The starting design is a helical minibinder of 70 residues, modelled against tRNA adenosine deaminase from Corynebacterium.

Starting design: MSAARYARLVRALLRAGSKEAAYRIYSRLTLARARRLRKLLKEELRRRGASREVRSRYRRYWKYYRRRRR

Target (possibly one domain of the enzyme): MWHIPTTVISMNTEEDGLSFAVTATLVEGKWQVREFEDHFSKLSTSINAVRSLRSEGPAFALLCVDDEYFVMVRPTPSRVFLFLSDAPMAVDDDFAAAVMDELDADLPDINPDDLDDIDPWPEGDFDILADLGLSEEVLSVICDDMDLDPSEQLLRIAEELGFDNDLARVVGFD

In silico complex, binder last:
């Protein structure tokens, strides 16, 4: 038997890359994870998906874009907290650029042709989930781990918060 | 595809000297098989104690393949 686990990562049909969008809410001590439709063109899609839940507790979205980068979106009454795993991607990806623009962050001074030779670095609100147990330091370590693809980084984030099994079930890991 | 075939492809990737050479290996596979090959490569690099620089290089080869598929 092949000792390396066989993981099926799918978005319902085609194998053009792993994309998913989920909301996570903490309700009466239990996490609820729900997939929603997002084409990664406008930040308002995920913001509205989270807000429409009308959760009394913590609520946020996790976005995996073609397994190339991830975004965390946490709307609150005062502002929208955002985290982008790969700031360099913003020079070549309109959605990543929209996230950087919302953060009021300068785009990296990088030629898009050089992206293949550049390692990612994150940008945004590193404390986005710190009150829930994901310290800035742990989030930074997860983002810096070159062995983890973005979907795996999100799974590790979910593991730190206690909803990795729910995430895996909803998006079709395992 | 057999475990022996994947092992040969991992060794071929380890010998790949460029992103273009790695692309030719991955692009002969379905995406599902390429993802499995990528995971097997990551495990082999960890077993060999590959440096951060070496692991980063193979991640960049994988990114090159993924971008060119789109």
């Amino acid at each position: 038997m092949w000792h390396i686990p066989t993981t099926v990562i799918s978005m319902n049909t085609e194998e053009d890359g792993l994309s998913f969008a989920v909301t996570a809410t903490l309700v009466e001590g239990k996490w609820q994870v729900r997939e929603f439709e997002d084409h990664f063109s406008k930040l308002s899609t995920s913001i509205n998906a989270v807000r429409s839940l009308r959760s009394e507790g913590p609520a946020f979205a996790l976005l995996c874009v073609d397994d190339e980068y991830f975004v965390m979106v946490r709307p609150t009454p005062s502002r929208v907290f955002l985290f982008l795993s790969d700031a360099p991607m913003a020079v070549d990806d309109d959605f990543a650029a929209a996230v950087m623009d919302e953060l009021d962050a300068d785009l990296p001074d990088i030629n898009p042709d050089d992206l293949d030779d550049i390692d990612p670095w994150p940008e945004g609100d590193f404390d986005i989930l710190a009150d829930l147990g994901l310290s800035e330091e742990v989030l930074s370590v997860i983002c810096d781990d070159m062995d983890l693809d973005p979907s795996e980084q999100l799974l590790r984030i979910a593991e730190e918060l206690g909803f990795d099994n729910d995430l895996a079930r909803v998006v079709g890991f395992d | 595809m057999s475990a022996a075939r994947y092992a040969r492809l991992v060794r071929a990737l380890l010998r790949a000297g460029s992103k273009e050479a790695a692309y030719r290996i991955y692009s002969r596979l379905t995406l599902a098989r390429a993802r499995r090959l990528r995971k097997l490569l990551k495990e082999e690099l960890r077993r060999r104690g590959a440096s951060r620089e070496v692991r980063s290089r193979y991640r960049r080869y994988w990114k090159y393949y993924r971008r060119r598929r789109r």

The binder lays its third and fourth helices, rich in arginine and lysine, across an acidic surface. K42, R46, R52 and R55 form salt bridges along the target stretch from D144 to E152. R60, R67 and R68 meet the target loop from D116 to D119, while R66 and R70 reach target D66, with R70 also pairing with target E68. All structures and effects on binding here are computed predictions, not measurements.

## Round 1

Predict the consequence of R38K for target engagement.

Result: Probably no change. In helix 3, R38 only grazes target M146 and D149, whereas lysine forms a salt bridge with that aspartate. However, the pose shifts and R46 and R52 lose their salt bridges, so gains and losses may cancel. The starting design remains the working design.

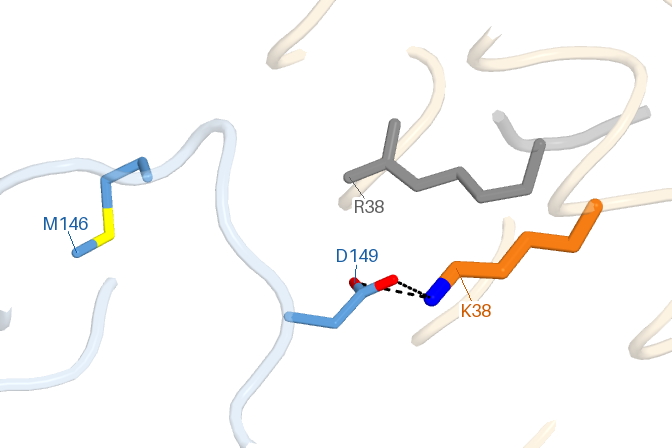
R38K beside target M146 and D149, with the old side chain gray, the new one orange and target residues blue. The close-ups each come from a single predicted structure, whose polar contacts are dashed; the text follows the consensus of the predictions, so the two can differ.

## Round 2

Is the R66L variant a stronger binder than the working design?

Result: Yes, it is predicted to be stronger. Near the end of helix 4, a hydrogen bond to the backbone of target D66 gives way to leucine resting against target D67. Elsewhere, R38 gains a salt bridge with target D149, and K63 meets target M89. A nonpolar side chain may fit this spot better despite the surrounding acids. R66L is kept.

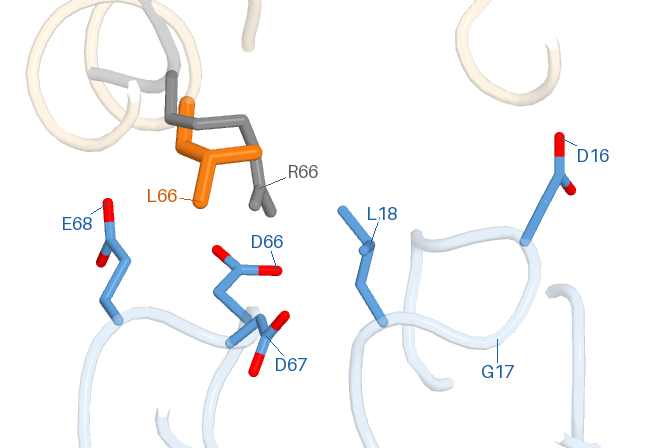
R66L with target L18, D66, D67 and E68.

## Round 3

Does L66I reduce the binder's affinity for the target?

Result: Yes, predicted affinity decreases. Isoleucine leans against target L18 and E68 instead of D67, and binder R67 gains a salt bridge with target E68. The added contacts do not explain the decline, though branching close to the backbone may suit the helix less well. Leucine stays.

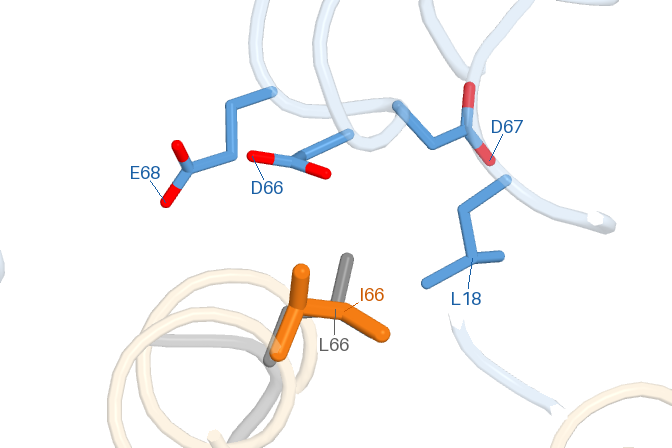
L66I with target L18, D66, D67 and E68.

## Round 4

Judge the R59V variant: does binding to the target drop?

Result: Yes, modelled binding drops. From helix 4, R59 donates a hydrogen bond to the backbone of target L148. Valine touches target M146, but its side chain cannot make that bond, and K63 also loses contact with target M89. The position seems to need reach and a polar tip, so R59 stays.

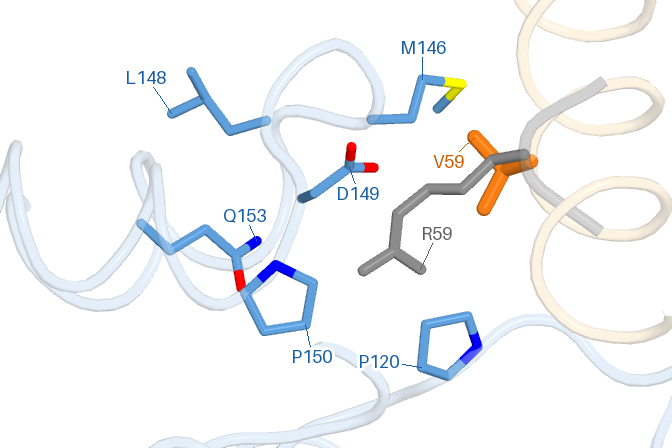
R59V with target M146, L148, D149 and P150.

## Round 5

Do R38Y and S56G together render the binder less effective at binding the target?

Result: Yes, it is predicted to be less effective. Tyrosine replaces the salt bridge to target D149 with a glancing contact, while glycine in helix 4 gives up most of serine's contact with target M146. Either loss could matter, and this round cannot separate them. Neither substitution is kept.

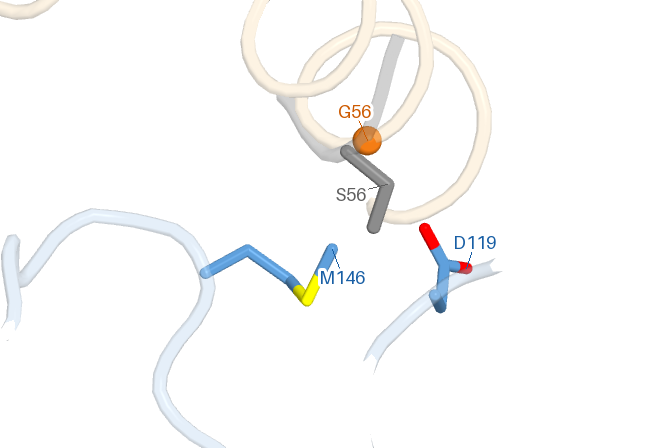
S56G with target D119 and M146.

## Round 6

What does R38H do to target engagement?

Result: Engagement is predicted to strengthen. Histidine exchanges the salt bridge with target D149 for a hydrogen bond, and nearby R35 gains a salt bridge with target D67. A compact polar ring may satisfy the aspartate while letting its neighbours settle. R38H joins the working design.

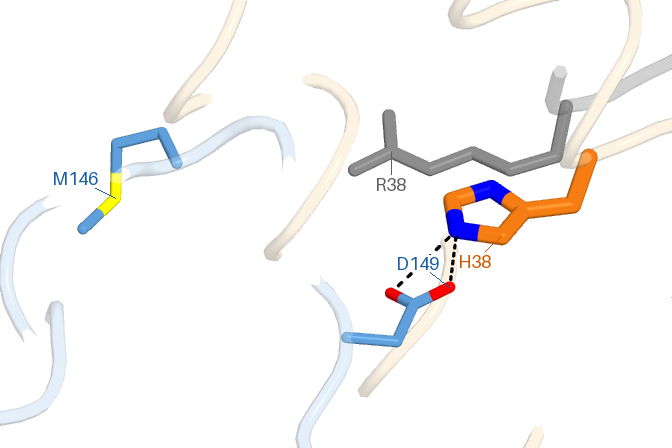
R38H with target M146 and D149.

## Round 7

Is the E43L variant a stronger binder than the working design?

Result: No, it is computed to be equivalent. Neither glutamate nor leucine at this helix 3 position makes lasting contact with the target, which probably explains the tolerance. New contacts elsewhere bring no clear benefit, and E43 stays.

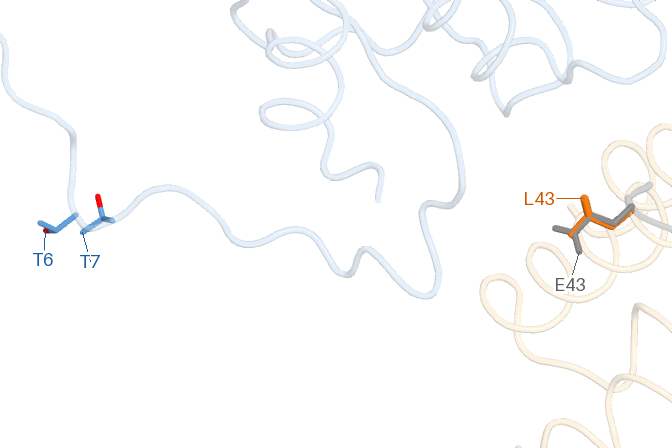
E43L with target T6 and T7.

## Round 8

Does R52E reduce the binder's affinity for the target?

Result: Yes, affinity is expected to decrease. R52, early in helix 4, holds target D144 through both a salt bridge and a hydrogen bond to its backbone. Glutamate loses both and is probably repelled by the aspartate. Contacts also loosen farther along the helix, at S56, R60 and K63. R52 is retained.

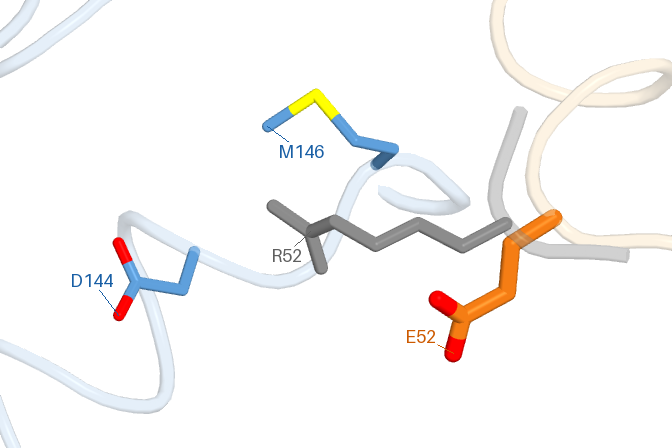
R52E with target D144 and M146.

## Round 9

Judge the R35E variant: does binding drop?

Result: Yes, predicted binding drops sharply. From helix 3, R35 lies against target L18, pairs with target D67 and hydrogen-bonds to target S151. The variant cannot be placed reliably, so its contacts are unknown, but repulsion from the acidic surface is a plausible cause. R35 stays.

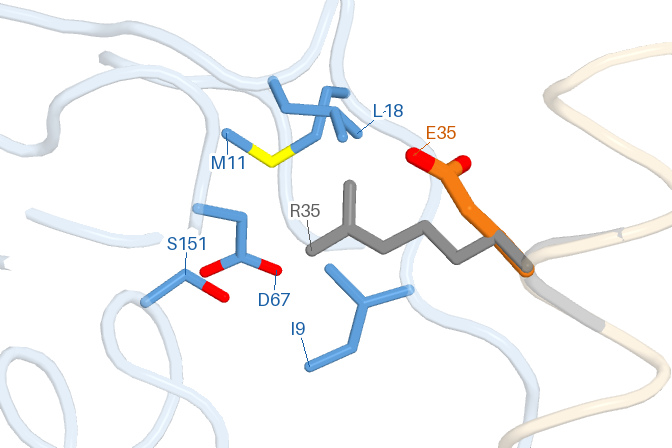
R35E laid onto the earlier design's pose, with target L18, D67 and S151.

## Round 10

Do K19G and E43L together make the binder less effective?

Result: Yes, it is predicted to bind far less effectively. K19 in helix 2 forms a salt bridge with target D117, while E43 has no stable partner, and the variant has no trustworthy placement. Since E43L alone is neutral in round 7, suspicion falls on K19G, alone or in combination. Glycine removes the charge and may destabilize the helix. Both substitutions are discarded.

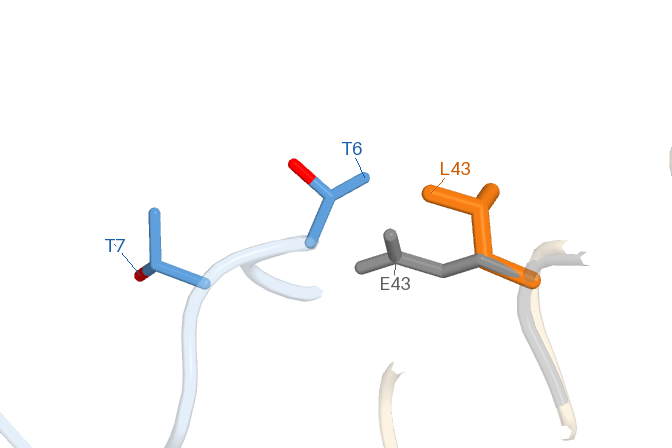
E43L laid onto the earlier design's pose, with target T6 and T7.

## Round 11

Predict the consequence of R11E plus R33E for target engagement.

Result: Stronger engagement is expected. Neither position, in helices 1 and 3 respectively, holds a target contact before or after, and R35 loses its salt bridge with target D67. The contacts do not explain the gain. Reduced repulsion within this very positive binder is one possibility. Both substitutions are carried forward, with their separate contributions unknown.

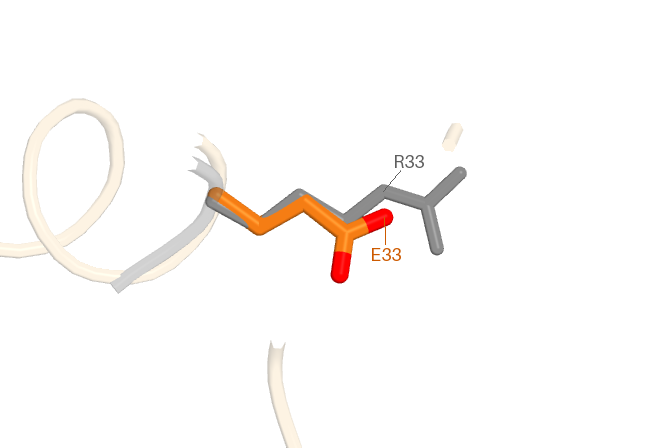
R33E, with no target residue near enough to draw.

## Round 12

Is the S56A variant a stronger binder than the working design?

Result: No, the two are predicted to be equivalent. Alanine loses serine's hydrogen bond to target D119 but still nestles against target M146, suggesting that the hydroxyl is dispensable. The working design keeps S56.

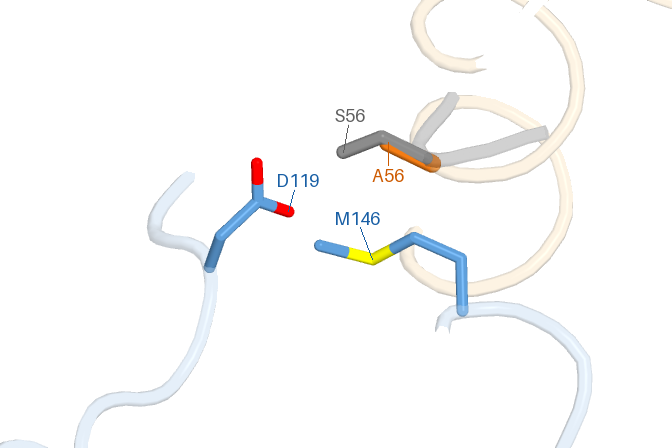
S56A with target D119 and M146.

## Round 13

Does L66K reduce the binder's affinity for the target?

Result: Yes, computed affinity falls steeply. Leucine now sits against target E68, and lysine trades that contact for a hydrogen bond to the backbone of target D66, as the original arginine had. R70 also loses its salt bridge with target D66, and L31 parts from target L18. Nonpolar fit again seems to matter more here than positive charge. L66 stays.

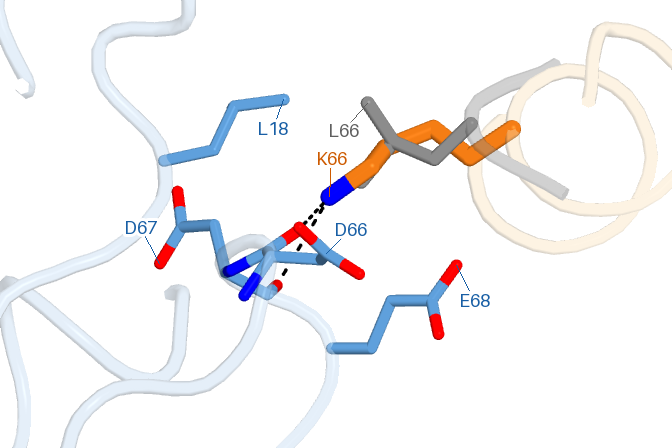
L66K with target L18, D66, D67 and E68.

## Round 14

Judge the R46H variant: does binding to the target drop?

Result: No, it holds steady in the prediction. The salt bridge from this helix 3 position to target D147 dwindles to a faint contact. It may be redundant, since K42 and R55 also engage that residue. R46H is not adopted.

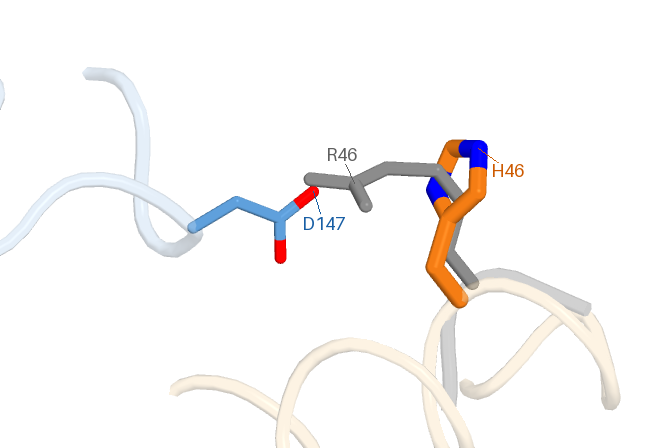
R46H with target D147.

## Round 15

Does R55I render the binder less effective at binding the target?

Result: No, it is predicted to be more effective. In helix 4, a salt bridge with target D147 is replaced by isoleucine fitting against target M146 and D147. Covering the nonpolar methionine may be worth more than another charge pair, even though K42 and S56 each lose some packing. R55I is kept.

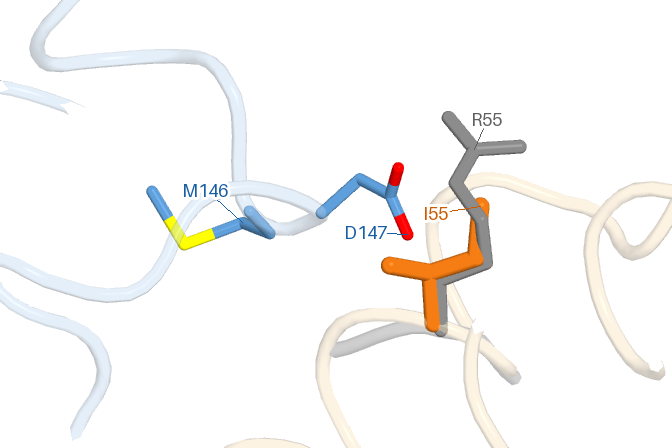
R55I with target M146 and D147.

## Round 16

What does R60I do to target engagement?

Result: Much weaker engagement is predicted. R60 in helix 4 runs along target D117 and I118 and forms a salt bridge with target D119. Isoleucine keeps only the first of these contacts, and L66 separates from target E68. This loop appears to need arginine's length and charge, and a new hydrogen bond from S56 to target D119 does not compensate. R60 stays.

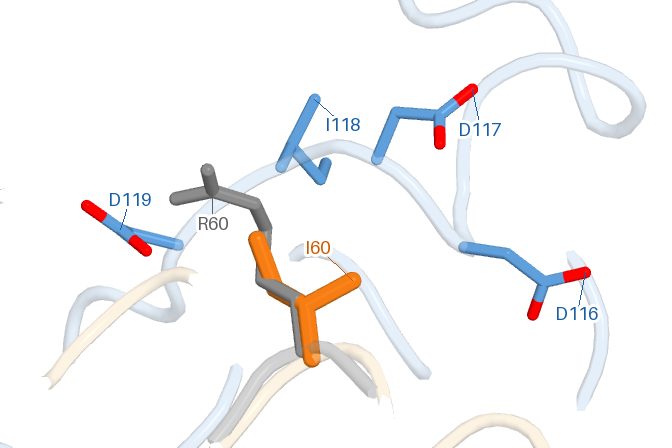
R60I with target D116, D117, I118 and D119.

## Round 17

Does L66I, made in the current working design, give a stronger binder?

Result: No, it is predicted to be weaker, as in round 3. Both side chains touch target E68, so the contacts offer no explanation. Leucine's shape or its greater preference for helices may be responsible, and it is retained.

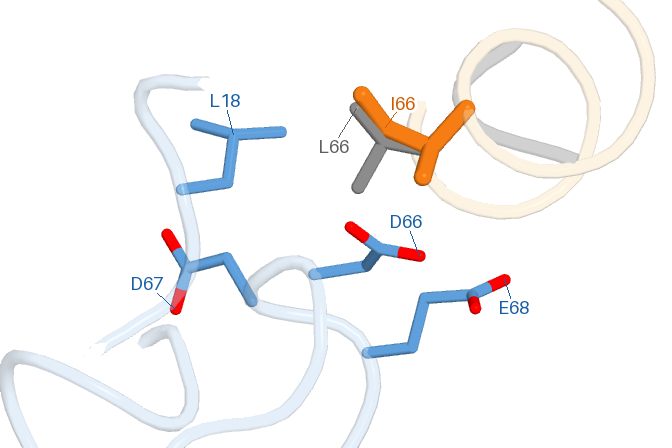
L66I with target L18, D66, D67 and E68.

## Round 18

Does S56G on its own reduce affinity for the target?

Result: Yes, modelled affinity decreases. Serine and glycine both merely brush target D119 and M146, so no lost contact accounts for it. Because alanine is tolerated, glycine's flexibility within helix 4 is a likely cause, and it may also contribute in round 5. S56 stays.

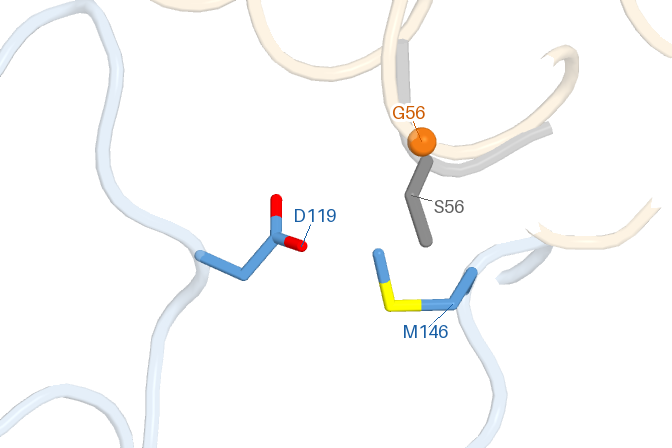
S56G with target D119 and M146.

## The final design

The best design comes from round 15 and carries R11E, R33E, R38H, R55I and R66L. It is predicted to bind far better than the starting design, and its interface is modelled with confidence.

Final design: MSAARYARLVEALLRAGSKEAAYRIYSRLTLAEARRLHKLLKEELRRRGASREVISRYRRYWKYYLRRRR

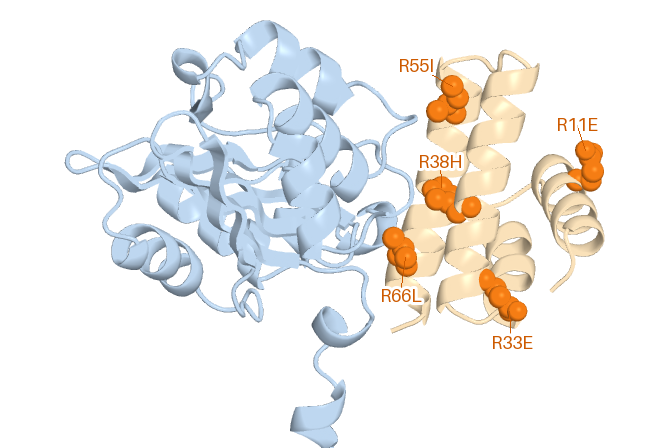
The whole final complex, with the target pale blue, the binder pale orange and side chains that differ from the start as orange spheres.

## What this target wants

The predictions favor long, positive side chains at specific anchors: R52 at target D144, R59 at the backbone of target L148, R60 along target D117 to D119, R35 beside target L18, and probably K19 at target D117. K42, K63, R67, R68 and R70 add salt bridges in the model, though no substitution tests them.

Among these anchors, the predictions favor fit over extra charge: isoleucine at 55 against target M146, leucine at 66 against target E68, and histidine at 38 hydrogen-bonded to target D149. Serine or alanine suits position 56, and glutamates at 11 and 33, away from the interface, are favored as a pair.

The changes to avoid, by the same predictions, are acidic residues at 35 or 52, short nonpolar side chains at 59 or 60, glycine at 56 and probably 19, and isoleucine or a positive side chain at 66.